Substitutions in a nanobody against a DUF6504 protein

The target is a DUF6504 domain-containing protein from Bacillota.

Target sequence: MARLVDRPVERLETGPGGGPRRFRALGRSWTVARVVEVWKDTGCWWAGEGEKVFFRLETACGRLVELYRDQEAGKWFIYRVYD

Starting nanobody, numbered sequentially: QVQLQESGGGLVQAGGSLRLSCAASGGVSSLIAMAWFRQAPGKAREFAAGINIYLGTTDYEDSVKGRFTISRDNAKNTMYLQMNSLKPEDTAVYYCAAGERYSARGRGYPENYDYWGKGTQVTVSS

Folding the sequences together gives this model.
Amino acid sequence: MARLVDRPVERLETGPGGGPRRFRALGRSWTVARVVEVWKDTGCWWAGEGEKVFFRLETACGRLVELYRDQEAGKWFIYRVYD
Amino acid sequence: QVQLQESGGGLVQAGGSLRLSCAASGGVSSLIAMAWFRQAPGKAREFAAGINIYLGTTDYEDSVKGRFTISRDNAKNTMYLQMNSLKPEDTAVYYCAAGERYSARGRGYPENYDYWGKGTQVTVSS
Repeated sequence: MARLVDRPVERLETGPGGGPRRFRALGRSWTVARVVEVWKDTGCWWAGEGEKVFFRLETACGRLVELYRDQEAGKWFIYRVYD
Repeated sequence: QVQLQESGGGLVQAGGSLRLSCAASGGVSSLIAMAWFRQAPGKAREFAAGINIYLGTTDYEDSVKGRFTISRDNAKNTMYLQMNSLKPEDTAVYYCAAGERYSARGRGYPENYDYWGKGTQVTVSS
């Protein structure tokens, strides 16, 4: 089951190369086991949103999640959770 | 559009070294993944080495691990493949490939790469 959440990440630690390693979101802590995919997408350009870099991650608990970093704001969001 | 141009191929004796270059031009800011594939005569094109441009991580096919090193100069938008301890079975046309998406499981599939160079011949003599 997959849920679109698109909520801020409250705290995020990066590893070498700047990829997500650990983060807190949706009231819990997440540890990244593996980066499965990386891609870029332009947000709603008509609404002033900038470029986003998306990460599909396998987490230590076995769940897949998608994060993105808003490149202009330098902020991270949890986009989708697979249950 | 992204354009890729390989250079550095040639004839070398077994045990020798070569360094391949792949210069990328055009819309290079869209790239997330780059890779070297190779195709020996009568064989399918196969993955040799890859780099996740965004994270800087690298990956290698088992037969070249420890002998080949992929690297990238971000300022020049150029990827390199340092090939050491070359063997006759390394003889192939080497292709530079680039993609706008990185996939860990899909890195060995040519269809996951959006842009390709024309290839450069590497010949390793006994």

All structures and binding effects here are computed, not measured.

Q: The binder's Ile32, in CDR1, rests against target Val38 and Lys40. True or false: I32L changes predicted binding very little.

A: True. Leucine keeps both contacts and adds target Trp39, apparently an even trade between similar hydrophobic side chains. The starting design remains the baseline.

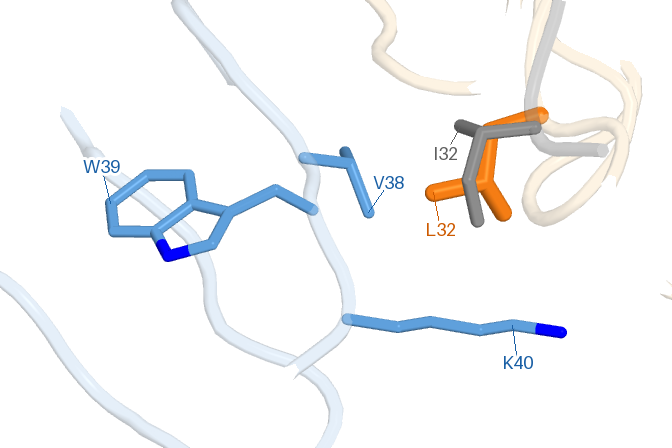
I32L is shown by target Val38, Trp39 and Lys40, with the old side chain gray, the new one orange and target residues blue. Each close-up shows one of several predicted models, with close polar atoms joined by dashes; a bond that most other predictions lack is treated as absent in the text.

Q: Binder Tyr54, in CDR2, touches target Val53 and Phe55, while Arg105, in CDR3, pairs with target Glu58 near Arg34. How does binding shift, if at all, with Y54I and R105E?

A: Predicted binding shifts upward, and this candidate becomes the baseline. Ile54 meets target Val38 and Phe55, and Glu105 forms a salt bridge with target Arg34. Turning charge repulsion into attraction plausibly helps, though neither substitution is tested alone.

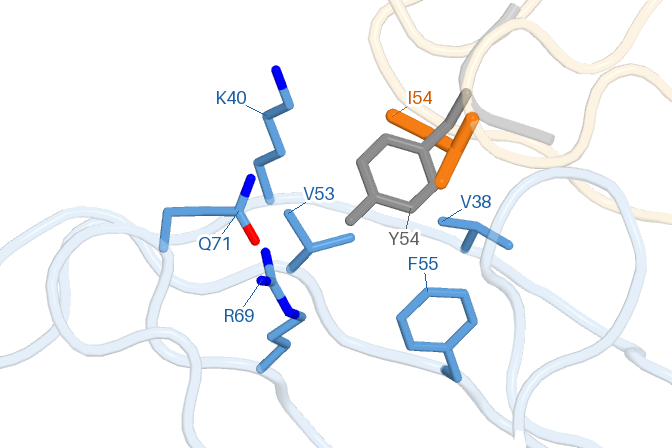
Y54I is shown among target residues including Val38, Val53 and Phe55.

Q: Binder Ile32 now contacts target Val38, Trp39 and Lys40. If I32L were the only difference from this baseline, would binding remain the same?

A: No, it is predicted to decrease. Leucine keeps those neighbors, but binder Ile54 loses target Val38 while binder Leu55 gains target Gly19. That CDR2 rearrangement may be why a previously neutral substitution now costs something.

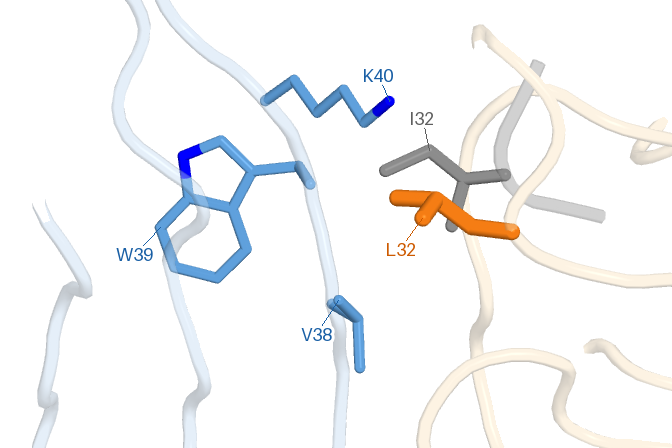
I32L appears beside target Val38, Trp39 and Lys40.

Q: Binder Tyr102, in CDR3, lies against target Val38, their backbones hydrogen-bonded, and Glu105 pairs with target Arg34. Would one anticipate Y102K with E105H to bind less well than the baseline?

A: Yes, far weaker binding is predicted, and the binder cannot be placed reliably. Losing an aromatic ring and a salt bridge together is a possible cause.

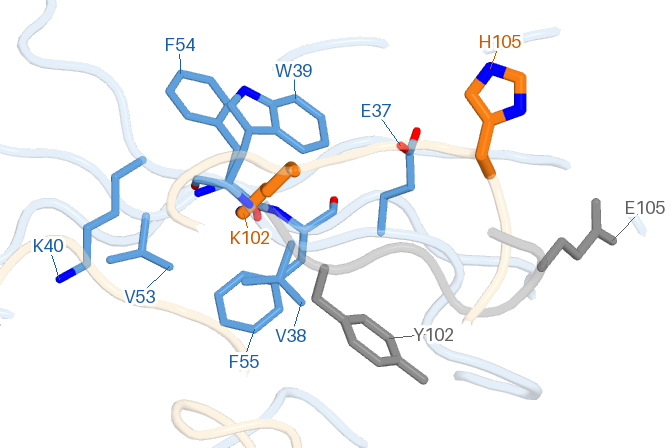
Y102K and E105H are overlaid on the baseline pose near target Glu37, Val38 and Trp39.

Q: Binder Leu55 touches target Val35, and Glu105 pairs with target Arg34. What do L55M and E105L do to binding?

A: They weaken predicted binding. Met55 reaches target Gly19, Pro20, Val35 and Phe55, but Leu105 only grazes target Arg34. The lost salt bridge may outweigh the wider packing.

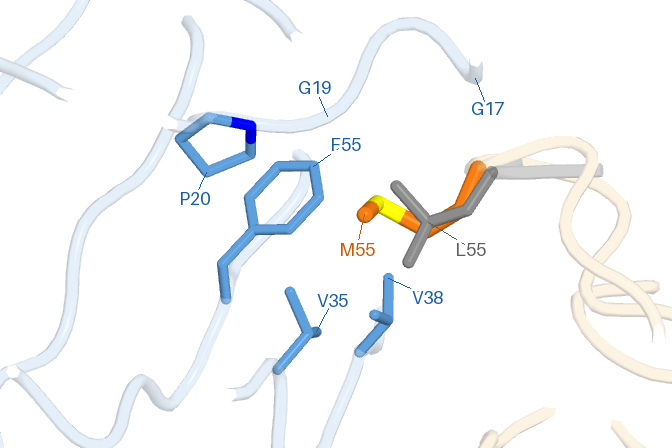
L55M is drawn with target Gly19, Pro20, Val35 and Phe55.

Q: Binder Ile32 meets target Val38, Trp39 and Lys40, and Tyr102 holds target Val38. Do I32T and Y102F strengthen the binder's grip?

A: Yes, modelled binding strengthens, and both enter the baseline. Thr32 keeps its neighbors and adds a hydrogen bond to the backbone of target Val38. Phe102 retains its hold and also touches target Glu37, while binder Leu55 gains target Phe55. Threonine's small polar side chain seems suited to this exposed strand, but either substitution could be responsible.

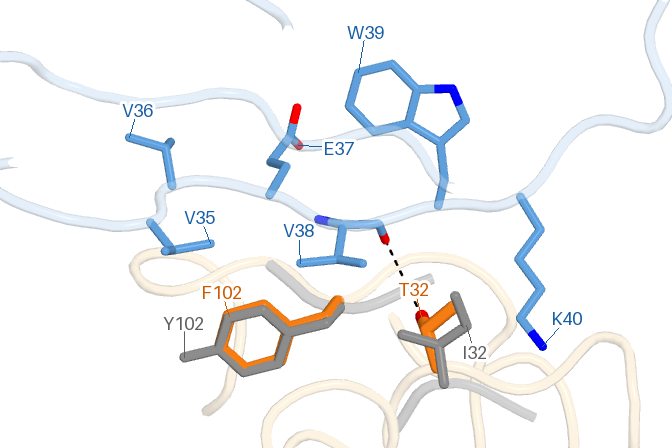
Y102F and I32T are shown along target Val35 through Lys40.

Q: Binder Thr32 hydrogen-bonds to target Val38, and Ala104, in CDR3, sits against target Val36, backbone bonded to backbone. True or false: T32E with A104E changes binding very little.

A: False; predicted binding deteriorates sharply, with no dependable pose. Both sites lie close to the target's backbone, where long, charged side chains may be hard to accommodate.

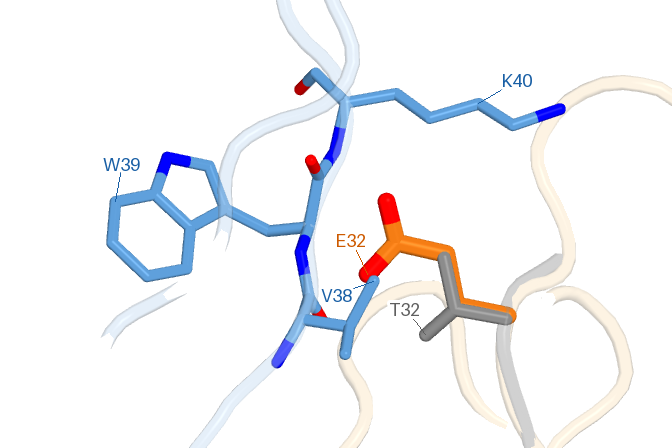
T32E is overlaid on the baseline pose by target Val38, Trp39 and Lys40.

Q: Binder Phe102 contacts target Glu37 and Val38, while its neighbor Ser103 just brushes target Val36 and Glu37. Can you tell me how binding shifts, if at all, with F102W and S103P?

A: It shifts downward in the prediction. Trp102 keeps the contacts and adds target Val35, and Pro103 stays peripheral. The contacts don't explain the loss, though proline might strain the loop.

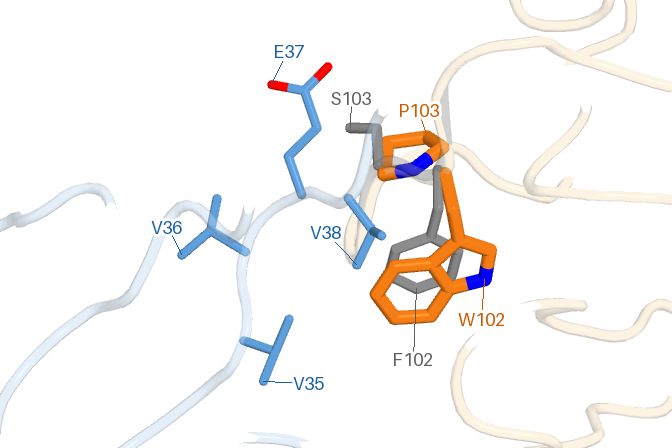
F102W and S103P appear along target Val35 through Val38.

Q: Binder Thr32 bonds to target Val38, and Arg101, in CDR3, forms a salt bridge with target Glu37 and leans on Trp39. If T32V and R101Y were the only differences, would binding remain the same?

A: No, it is expected to decrease greatly. Val32 touches only target Lys40. Tyr101 still meets target Glu37 and Trp39, but a hydrogen bond replaces the salt bridge. Both threonine's hydroxyl and arginine's charge may be missed.

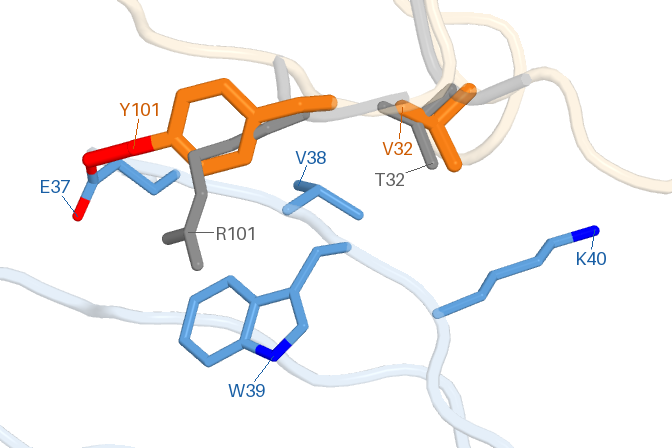
R101Y and T32V are drawn with target Glu37 through Lys40.

Q: Binder Ile54 touches target Val38 and Phe55, and Arg101 engages target Glu37 and Trp39. Would one anticipate weaker binding from I54L with R101W?

A: Yes, much weaker binding is predicted, and the candidate has no trustworthy placement. Tryptophan cannot form the salt bridge, a plausible cause, though leucine's different branching could also matter.

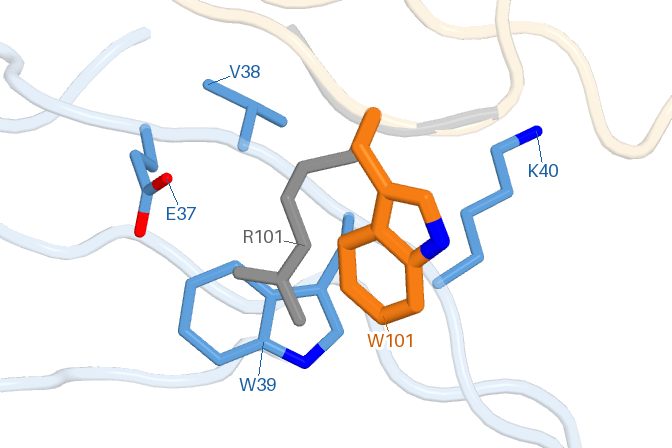
R101W is overlaid on the baseline pose beside target Glu37 through Lys40.

Q: Binder Thr32 nestles against target Val38, Trp39 and Lys40, bonding to the backbone there. What does T32R do to binding?

A: It greatly weakens predicted binding, leaving the pose uncertain. This lone substitution shows that position 32 is sensitive: arginine is probably too long, and it brings positive charge toward target Lys40.

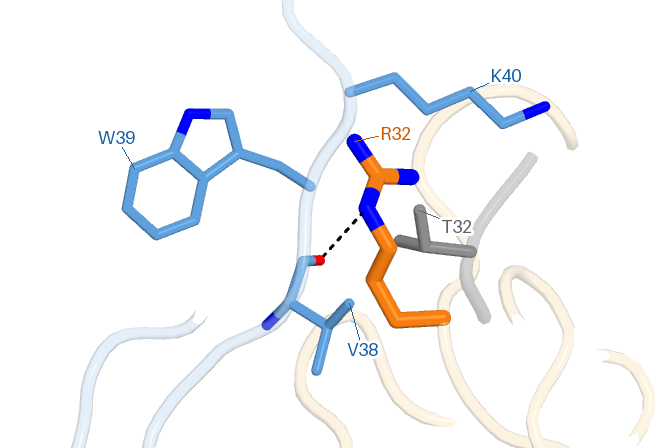
T32R is shown with target Val38, Trp39 and Lys40.

Q: Binder Arg101 holds target Glu37 and Trp39, while Ser103 skims target Val36 and Glu37. Do R101N and S103T strengthen the binder's hold?

A: No, computed binding gets far weaker. Asn101 hydrogen-bonds to target Glu37, which Thr103 also touches, but the salt bridge and the contact with target Trp39 are gone. A short, neutral side chain seems a poor replacement for arginine.

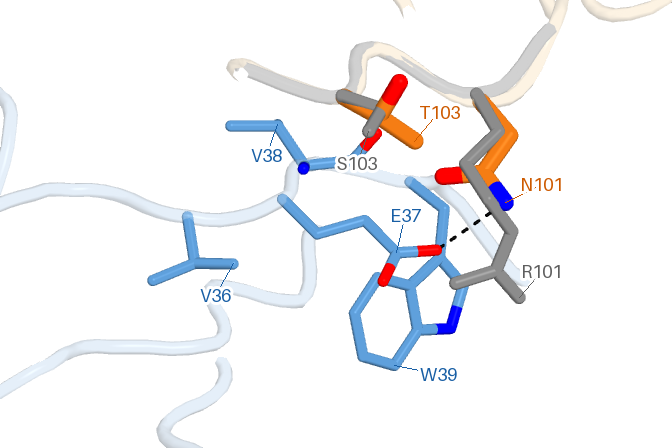
R101N and S103T appear beside target Val36 through Trp39.

Q: Binder Thr32 bonds to target Val38, and Leu55 rests on target Val35 and Phe55. True or false: T32G with L55M changes binding very little.

A: False; modelled binding deteriorates. Gly32 makes no lasting contact, while Met55 adds target Gly17. Binder Ile54 trades target Phe55 for Trp39 and Lys40, and binder Arg101 gains packing against target Glu37. These additions apparently fail to replace what threonine supplies.

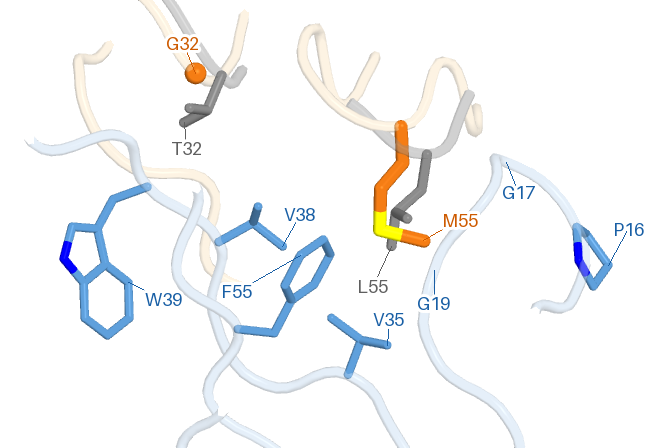
L55M and T32G are drawn with target residues including Gly17, Val35, Val38 and Phe55.

Q: Binder Thr32 and Phe102 both touch and hydrogen-bond to target Val38. How does binding shift, if at all, with T32M and F102Y?

A: Predicted binding shifts far downward. Tyr102 keeps phenylalanine's contacts, and binder Leu55 gains target Gly19. Met32 preserves the packing but loses the hydrogen bond, which, with its added bulk, makes it the likelier cause.

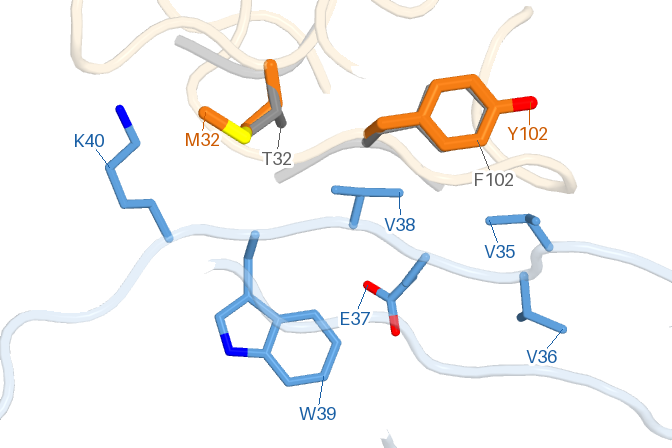
F102Y and T32M are shown along target Val35 through Lys40.

Q: Binder Ile54 meets target Val38 and Phe55, and Ala104 sits on target Val36. If I54W and A104W were the only differences, would binding remain the same?

A: No, it is predicted to fall steeply. Trp54 touches target Val53 and Phe55 and makes backbone hydrogen bonds with Gly18 and Gly19, while Trp104 adds target Arg34. Other contacts appear too, but binder Thr32 loses its hydrogen bond and target Trp39, and binder Leu55 loses target Phe55. The large rings seem to displace more useful interactions.

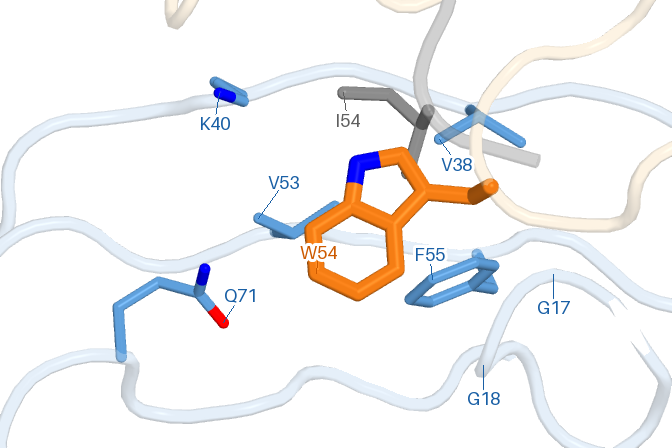
I54W appears among target residues including Gly18, Val53 and Phe55.

Q: Binder Gly108, in CDR3, has no consistent contact with the target. Would one anticipate G108Y to bind less well than the baseline?

A: No; better binding is predicted, and the substitution is kept. Tyr108 makes no consistent contact either, so the interface doesn't explain the gain. Replacing a flexible glycine might steady the loop.

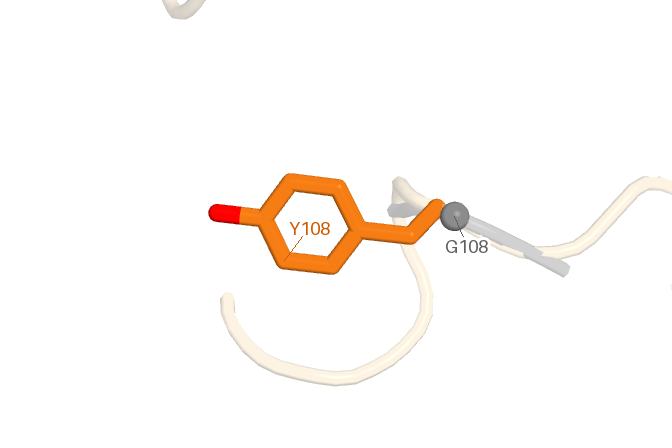
G108Y is shown with no target residue close enough to draw.

This candidate is the best overall. It carries I32T, Y54I, Y102F, R105E and G108Y, and is predicted to bind far better than the start, through a confidently modelled interface.

Final sequence: QVQLQESGGGLVQAGGSLRLSCAASGGVSSLTAMAWFRQAPGKAREFAAGINIILGTTDYEDSVKGRFTISRDNAKNTMYLQMNSLKPEDTAVYYCAAGERFSAEGRYYPENYDYWGKGTQVTVSS

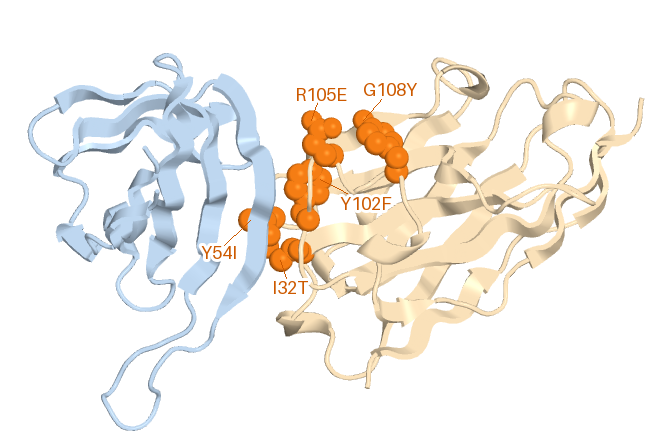
The final complex shows the target in pale blue and the binder in pale orange, with side chains changed from the start as orange spheres.

The predictions favor a binder that follows the target strand from Arg34 to Lys40, with backbone hydrogen bonds from binder Ser29, Phe102 and Ala104 to target Lys40, Val38 and Val36, respectively. At binder position 32 they favor threonine, compact and able to bond to the target's backbone. They also favor complementary charges, with Arg101 facing target Glu37 and Glu105 facing target Arg34, and medium-sized hydrophobic residues at binder positions 54 and 55 over target Val35, Val38, Val53 and Phe55. Tyrosine at binder position 108 helps, perhaps indirectly.

They disfavor long or charged side chains, or glycine, at binder position 32, the loss of either salt bridge, and tryptophan at positions 54, 101, 102 or 104. Most of these preferences come from paired substitutions, so individual contributions remain inferences. Extra contacts alone do not ensure better predicted binding, especially when they cost a hydrogen bond or a charge pair.